The target was the NlpC/P60 domain-containing protein from Herbaspirillum.

Target sequence: MSRLRELNRYVGRRYDPASFDCADLAVLLQRDLFGKKIVMPTHRARRLAPAAAIERYRAELGRPIERHEIQDGDVVLICSDFIHIGTLFHVNGAWCVLHNSRSLGGVWLHRLSDLPALNLFIEGYYRWN

Starting binder sequence: MRFRVLVLRDDGIVPARSESSDGRLRITLEVDFDPERPEYEFWVTALDIDTGEVYKSEFTVRVR

Predicted starting complex, target first:
């Protein structure tokens, strides 16, 4: 079965700032598709102190990597009106991000090359520890 | 009525445009077909931005 059929199961799930944000999707995908348990600041911590939560996000994303080093399951850090993360997948010759976006209302899959047209701009790439 | 759509084919994301009017959603796809492949499976997800409702469907196109 193709990776796309697996990813399609996540597409369209609704964003919820209290229970299912960009970090929650990242944790879910690592568990479901990569068998990896990662730990992120709690929802409450992320809501009560957004600046501090952002700083902890960066510290807990793992090591920074370059664009040419990316692999399936790596993190892309995206900046627009606010900062969020997505999970990278190589799909038929193109790199894509699966992410739970507040501005888009839920989980979507985009080619990285299409992100600027959505006013989404890549800040960096990371590999989970 | 406003929709955000994603169309997937077995081998990638399909460029798609959507238009809604009169309670209908029209999705226009831009696709290339490999002549050596007899059929393609498509998966469509549409989000009604106003209500948050999500619609998913799939269909198969046979090339020959």
């Amino acid at each position: 079965m193709s990776r796309l059929r697996e990813l399609n199961r996540y597409v369209g799930r609704r964003y919820d700032p209290a229970s299912f944000d960009c970090a929650d999707l990242a944790v879910l995908l690592q568990r479901d598709l990569f068998g990896k348990k990662i730990v992120m600041p709690t929802h409450r911590a992320r809501r009560l102190a957004p600046a501090a939560a952002i700083e902890r996000y960066r510290a807990e994303l793992g090591r920074p990597i370059e664009r040419h080093e990316i692999q399936d399951g790596d993190v892309v850090l995206i900046c627009s009106d606010f900062i969020h993360i997505g999970t990278l997948f190589h799909v038929n010759g193109a790199w894509c991000v699966l992410h739970n976006s507040r501005s888009l209302g839920g989980v979507w899959l985009h080619r990285l090359s299409d992100l600027p047209a959505l006013n989404l701009f890549i800040e960096g790439y990371y590999r989970w520890n | 009525m406003r929709f955000r759509v994603l169309v997937l084919r077995d081998d990638g994301i399909v460029p798609a445009r959507s238009e809604s009017s009169d309670g209908r959603l029209r999705i226009t796809l831009e696709v290339d077909f490999d002549p050596e492949r007899p059929e393609y499976e498509f998966w469509v997800t549409a989000l009604d931005i106003d209500t948050g409702e999500v619609y998913k469907s799939e269909f198969t196109v046979r090339v020959r």

Every structure and effect reported here came from computational prediction, not measurement.

## Trial 1: Lys56

Lysine 56, in binder strand 5, was changed to leucine. The lysine had hydrogen-bonded to the backbone of target Asn8 and Val11. Predicted affinity was severely compromised. The variant could not be placed on the target with confidence, probably because leucine has no polar group to replace those bonds.

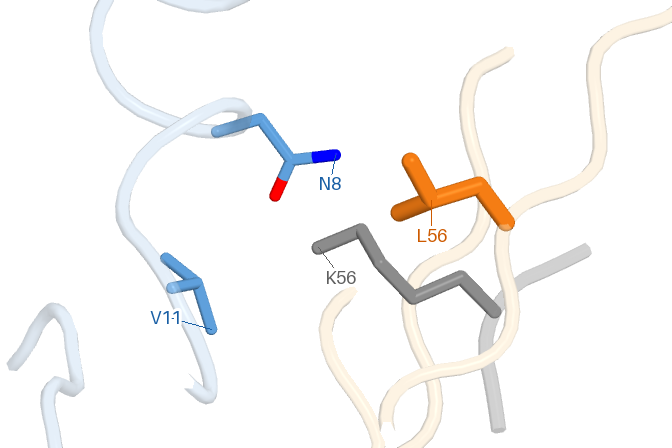
Lysine 56 to leucine, with the old side chain in gray, the new one in orange, and target Asn8 and Val11 in blue. The close-ups each come from a single predicted structure, whose polar contacts are dashed; the text follows the consensus of the predictions, so the two can differ.

## Trial 2: Arg24

Arginine 24, in binder strand 3 and without consistent target contact, was changed to isoleucine. The modelled hold was neither tighter nor looser, and arginine stayed. Isoleucine also found no regular partner, suggesting that the position lay outside the interface.

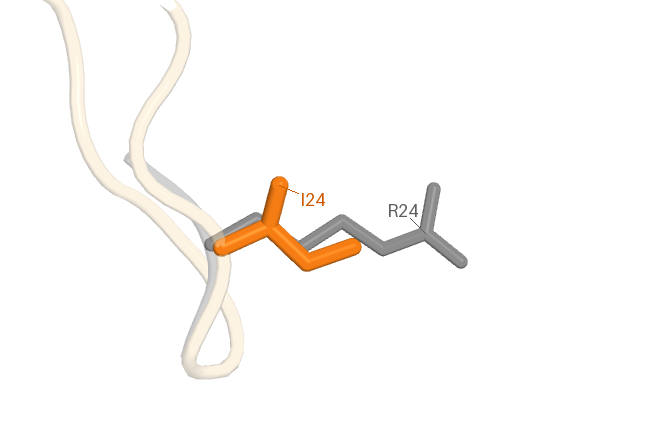
Arginine 24 to isoleucine, with no target residue near enough to draw.

## Trial 3: Gly12

Glycine 12, a binder loop residue that grazed target Leu4 and Val91, was changed to aspartate. Predicted binding was equivalent to that of the baseline, the best design so far, and glycine was kept. The aspartate formed a salt bridge with target Arg111, and binder Asp11 gained a hydrogen bond to target Ser2. These gains may have been offset by lost packing of binder Ile13 against target His110 and of binder Trp43 against target Leu4.

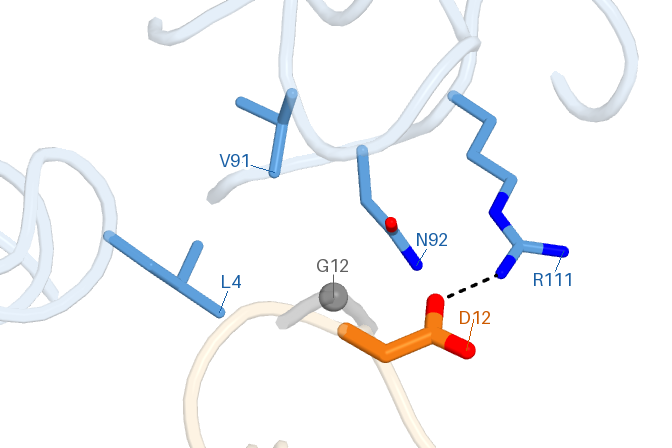
Glycine 12 to aspartate, with target Leu4, Val91, Asn92 and Arg111.

## Trial 4: Ile13

Isoleucine 13, in the same binder loop, was changed to aspartate. It had nestled against target Leu109, His110 and Arg111, with its backbone hydrogen-bonded to Arg111. Computed affinity fell sharply, and no reliable arrangement of the complex emerged. Despite the nearby arginine, this patch probably required a hydrophobic side chain, since burying a carboxylate strips it of water.

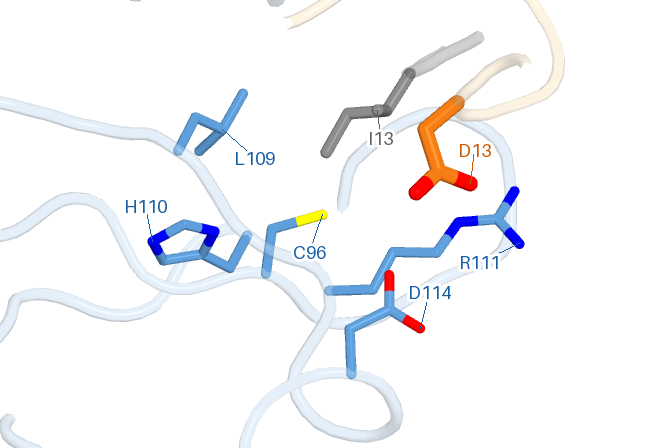
Isoleucine 13 to aspartate, with target Cys96, Leu109, His110, Arg111 and Asp114.

## Trial 5: Asp10

Aspartate 10, a binder loop residue in marginal contact with target Leu4, was changed to glutamate. The expected hold stayed about the same, and the change was dropped. Glutamate only brushed target Ser2 and Leu4, so its extra reach apparently added little.

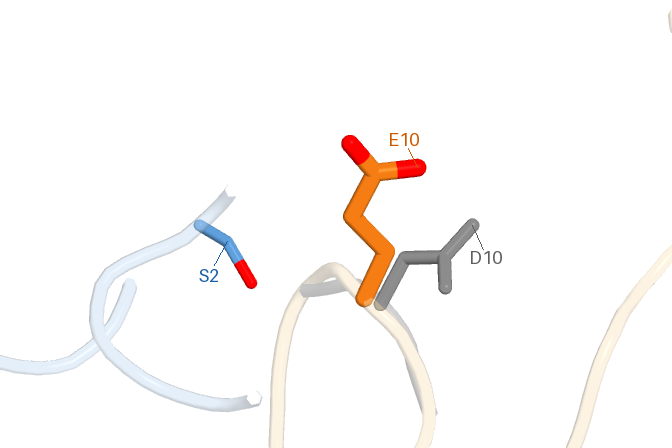
Aspartate 10 to glutamate, with target Ser2.

## Trial 6: Arg4

Arginine 4, in binder strand 1, was changed to serine. It had lain against target Leu104 and Trp108 and hydrogen-bonded to the Leu104 backbone. Modelled binding was judged equivalent, and the baseline kept arginine. Serine preserved the hydrogen bond and the Trp108 contact, which may explain why so small a residue sufficed. Elsewhere, the backbone of binder Asp10 gained a hydrogen bond to target Asn92, and binder Thr45 met target Trp108.

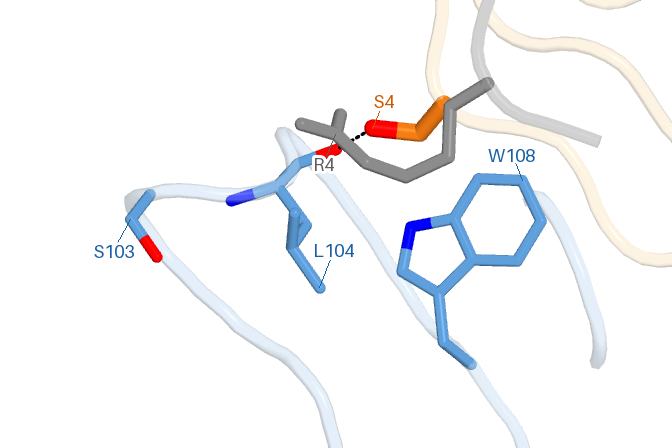
Arginine 4 to serine, with target Ser103, Leu104 and Trp108.

## Trial 7: Asp50

Aspartate 50, a binder loop residue with no persistent target partner, was changed to glutamate. Predicted affinity improved, and the change entered the baseline. Glutamate carried the same charge and likewise lacked a persistent partner, so the contacts did not explain the gain.

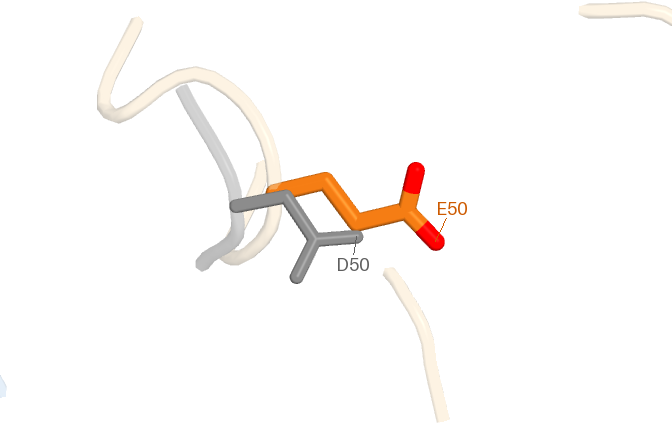
Aspartate 50 to glutamate, with no target residue close enough to show.

## Trial 8: Arg4

Binder arginine 4, which touched target Leu104 and Trp108 and bonded to the Leu104 backbone, was changed to histidine. The computed hold was looser, and the change was rejected. Histidine touched both residues but lacked the hydrogen bond, perhaps because its rigid ring could not aim a donor at the backbone.

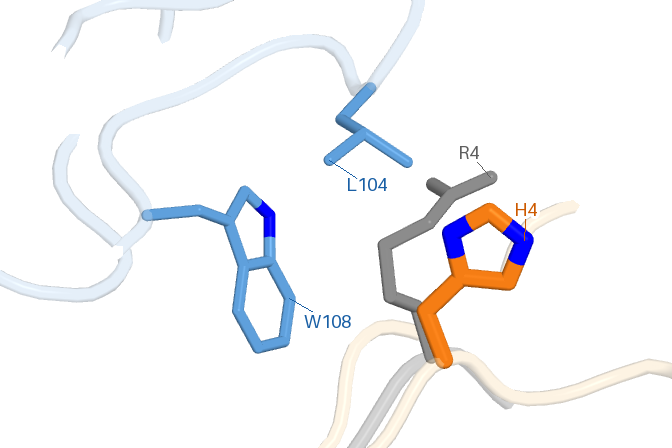
Arginine 4 to histidine, with target Leu104 and Trp108.

## Trial 9: Arg4

Binder arginine 4, with the same contacts to target Leu104 and Trp108, was next changed to leucine. Against the baseline, predicted binding was worse. Leucine kept the packing, but its side chain could not hydrogen-bond. Together with the serine and histidine results, this suggested that the bond to Leu104 mattered more than size or charge.

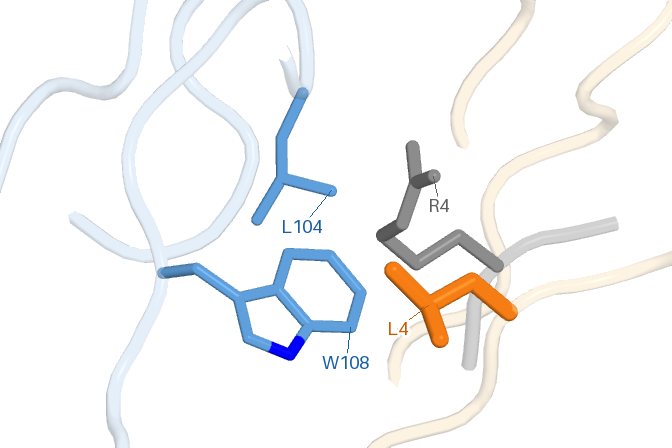
Arginine 4 to leucine, with target Leu104 and Trp108.

## Trial 10: Thr45

Threonine 45, which rested on target Val11 from binder strand 4, was changed to serine. Modelled affinity was compromised, so threonine remained. Serine contacted target Trp108 instead, while binder Arg4 lost its hydrogen bond to target Leu104 and binder Trp43 lost contact with target Leu4. The threonine methyl group may have helped seat the binder's sheet against Val11.

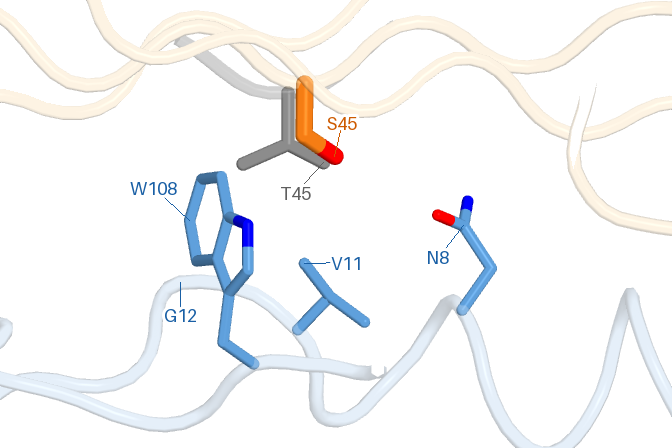
Threonine 45 to serine, with target Asn8, Val11, Gly12 and Trp108.

## Trial 11: Leu6

Leucine 6, in binder strand 1, was changed to glutamine. It had sat among target Val11, Trp108 and Leu109. The predicted hold was tighter, and Gln6 joined Glu50 in the baseline. Glutamine preserved that packing and added a hydrogen bond to the Leu109 backbone, the likely source of the gain: its methylene groups could cover hydrophobic neighbors while its amide reached a polar partner. A hydrogen bond to target Arg14 also shifted from the backbone of binder Gly52 to that of Thr51.

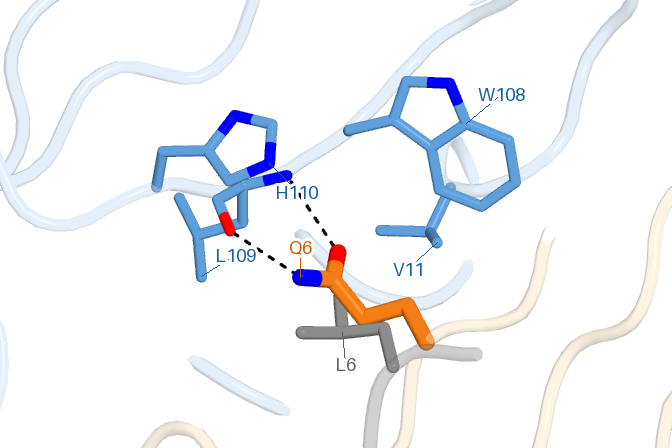
Leucine 6 to glutamine, with target Val11, Trp108, Leu109 and His110.

## Trial 12: Arg4

Binder arginine 4 to histidine was repeated with Gln6 present. The arginine still touched target Leu104 and Trp108 and bonded to the Leu104 backbone. Computed binding was judged worse than the baseline's. Histidine again kept the packing without the hydrogen bond, supporting the earlier inference, and binder Thr51 lost its backbone bond to target Arg14.

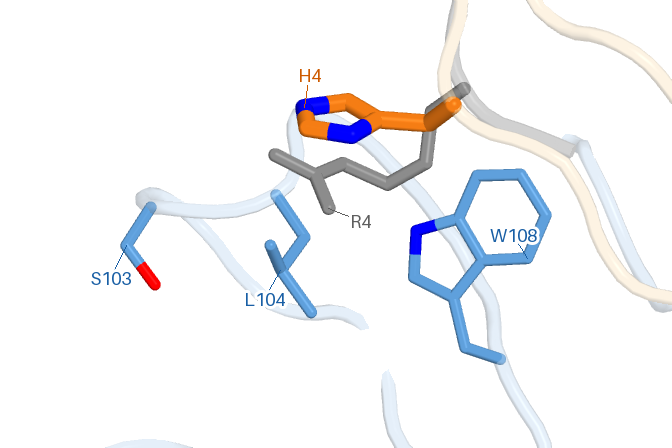
Arginine 4 to histidine, with target Ser103, Leu104 and Trp108.

## Trial 13: Leu47

Leucine 47, which lay against target Arg14 and Trp108 from binder strand 4, was changed to isoleucine. Expected affinity declined, and leucine was retained. Isoleucine kept Trp108 but exchanged Arg14 for target Gly12, while binder Leu8 gained contact with target Leu109. Branching closer to the backbone probably fitted this site less well, despite similar size and hydrophobicity.

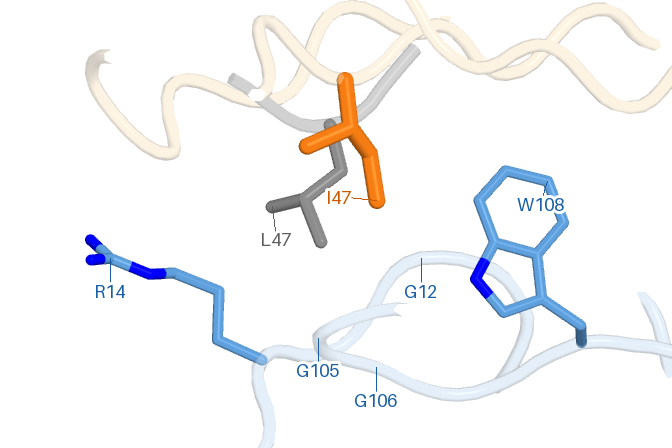
Leucine 47 to isoleucine, with target Gly12, Arg14, Gly105, Gly106 and Trp108.

## Trial 14: Thr51

Threonine 51, a binder loop residue whose backbone hydrogen-bonded to target Arg14, was changed to serine. The modelled hold neither tightened nor loosened, and the baseline stood. Serine made the same bond, consistent with a backbone interaction that did not need the methyl group.

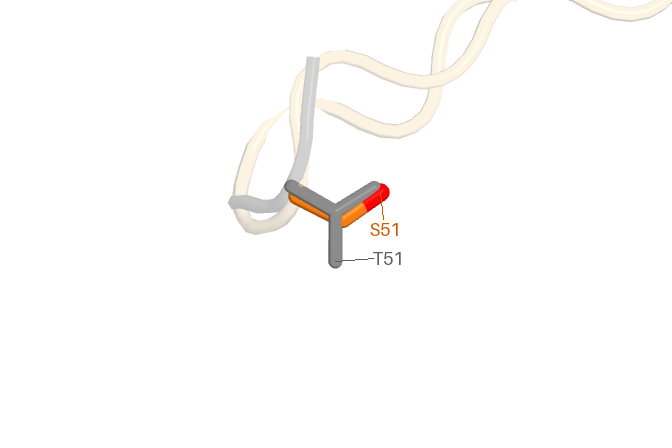
Threonine 51 to serine, with no target residue within drawing range.

## Trial 15: Trp43

Tryptophan 43, in binder strand 4, was changed to phenylalanine. It had covered the target's helical residues Leu4, Arg5 and Asn8. Predicted binding matched the baseline, which kept tryptophan. Phenylalanine retained Arg5 and Asn8 but not Leu4, and binder Leu8 picked up target Leu109. A smaller aromatic ring thus appeared sufficient.

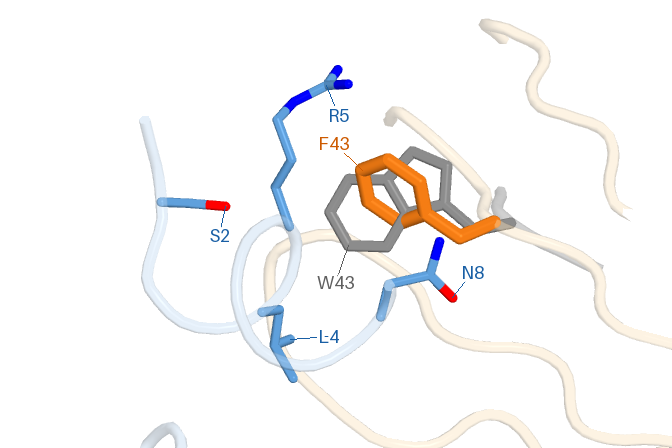
Tryptophan 43 to phenylalanine, with target Ser2, Leu4, Arg5 and Asn8.

## Trial 16: Glu41

Glutamate 41, in binder strand 4 and salt-bridged to target Arg5, was changed to lysine. Computed affinity was essentially unaltered, and the change was not adopted. Lysine had no lasting target contact, and binder Glu58 also lost its salt bridge to Arg5. These ion pairs apparently contributed little, possibly because water competed for the charges.

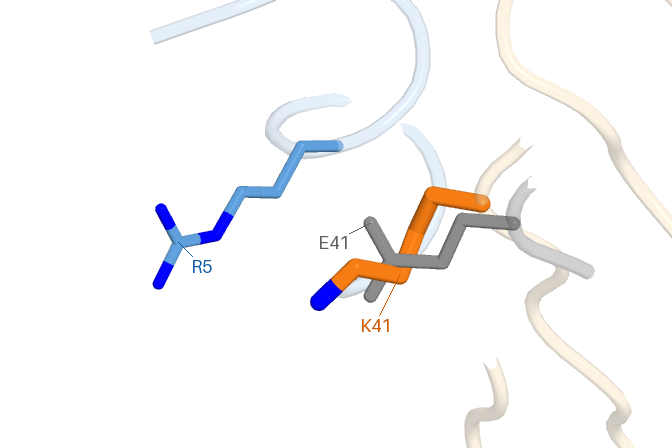
Glutamate 41 to lysine, with target Arg5.

## Trial 17: Gly52

Glycine 52, which only skimmed target Arg14 from binder strand 5, was changed to asparagine. The predicted hold was much as before, so glycine stayed. Asparagine leaned on Arg14 and hydrogen-bonded to it through its own backbone, but binder Thr51 lost the corresponding bond, perhaps an even exchange. Binder Leu8, Leu47 and Val54 gained contacts with target Leu109, Gly105 and Arg14, respectively, without evident benefit.

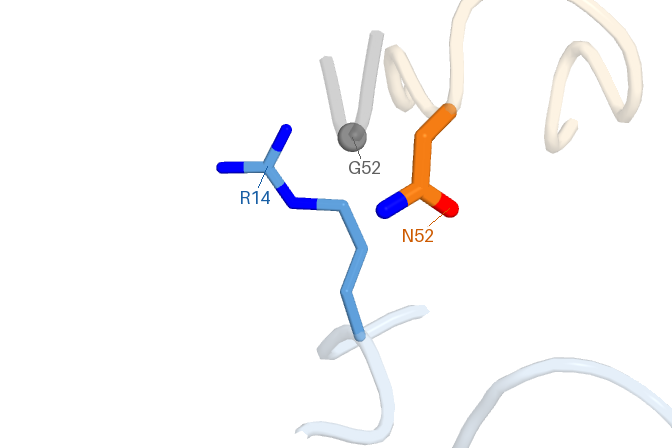
Glycine 52 to asparagine, with target Arg14.

## Trial 18: Val54

Valine 54, which sat against target Gly12 in binder strand 5's contact surface, was changed to threonine. Modelled binding was judged better, and the change was carried forward. Threonine kept the packing and added a hydrogen bond to the Gly12 backbone. Replacing a methyl with a hydroxyl probably preserved the fit while engaging backbone left accessible by glycine.

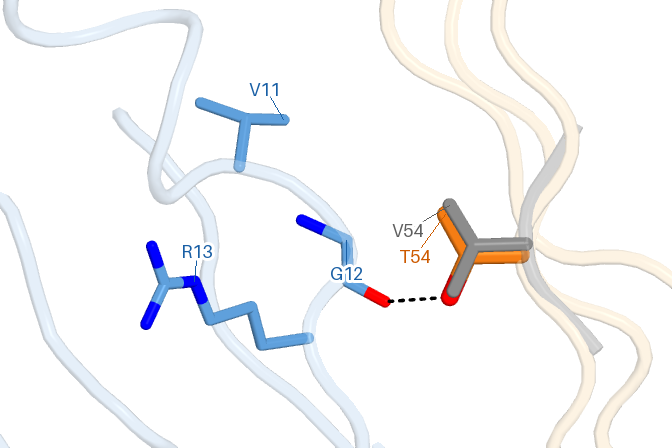
Valine 54 to threonine, with target Val11, Gly12 and Arg13.

## Trial 19: Glu41

Binder glutamate 41, still paired with target Arg5, was again changed to lysine, now with Thr54 present. Predicted affinity was about the same, and glutamate remained. Lysine found no regular partner, binder Glu58 again lost its bridge to Arg5, and binder Trp43 lost contact with target Leu4. The salt bridges once more seemed dispensable.

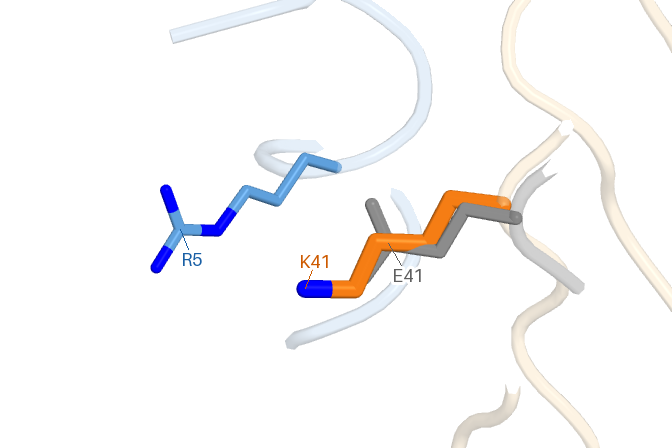
Glutamate 41 to lysine, with target Arg5.

## Final design

The best design combined aspartate 50 to glutamate, leucine 6 to glutamine and valine 54 to threonine. Its predicted binding was far better than that of the starting design, and its interface was modelled with confidence.

Final binder sequence: MRFRVQVLRDDGIVPARSESSDGRLRITLEVDFDPERPEYEFWVTALDIETGETYKSEFTVRVR

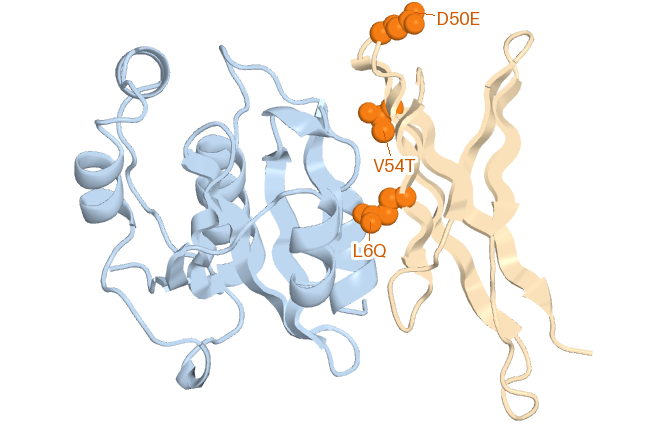
The final complex, with the target in pale blue, the binder in pale orange, and the changed side chains Gln6, Glu50 and Thr54 as orange spheres.

## What the predictions favored

The predictions favored side chains that hydrogen-bonded to the target's backbone while preserving packing. Binder Lys56 engaged target Asn8 and Val11, binder Gln6 engaged target Leu109, and binder Thr54 engaged target Gly12. Binder position 4 did best with a donor able to reach target Leu104, either arginine or serine.

Around these bonds, the favored binder placed hydrophobic Ile13 against target Leu109 to Arg111, Thr45 against target Val11, Leu47 against target Arg14 and Trp108, and tryptophan or phenylalanine at position 43 against target Arg5 and Asn8. Glutamate was preferred to aspartate at binder position 50 for no visible reason.

The binder changes to avoid were chiefly leucine at 56 and aspartate at 13, followed by histidine or leucine at 4, serine at 45 and isoleucine at 47. Variants that gained a salt bridge to target Arg111 or lost those to target Arg5 showed little difference in predicted binding.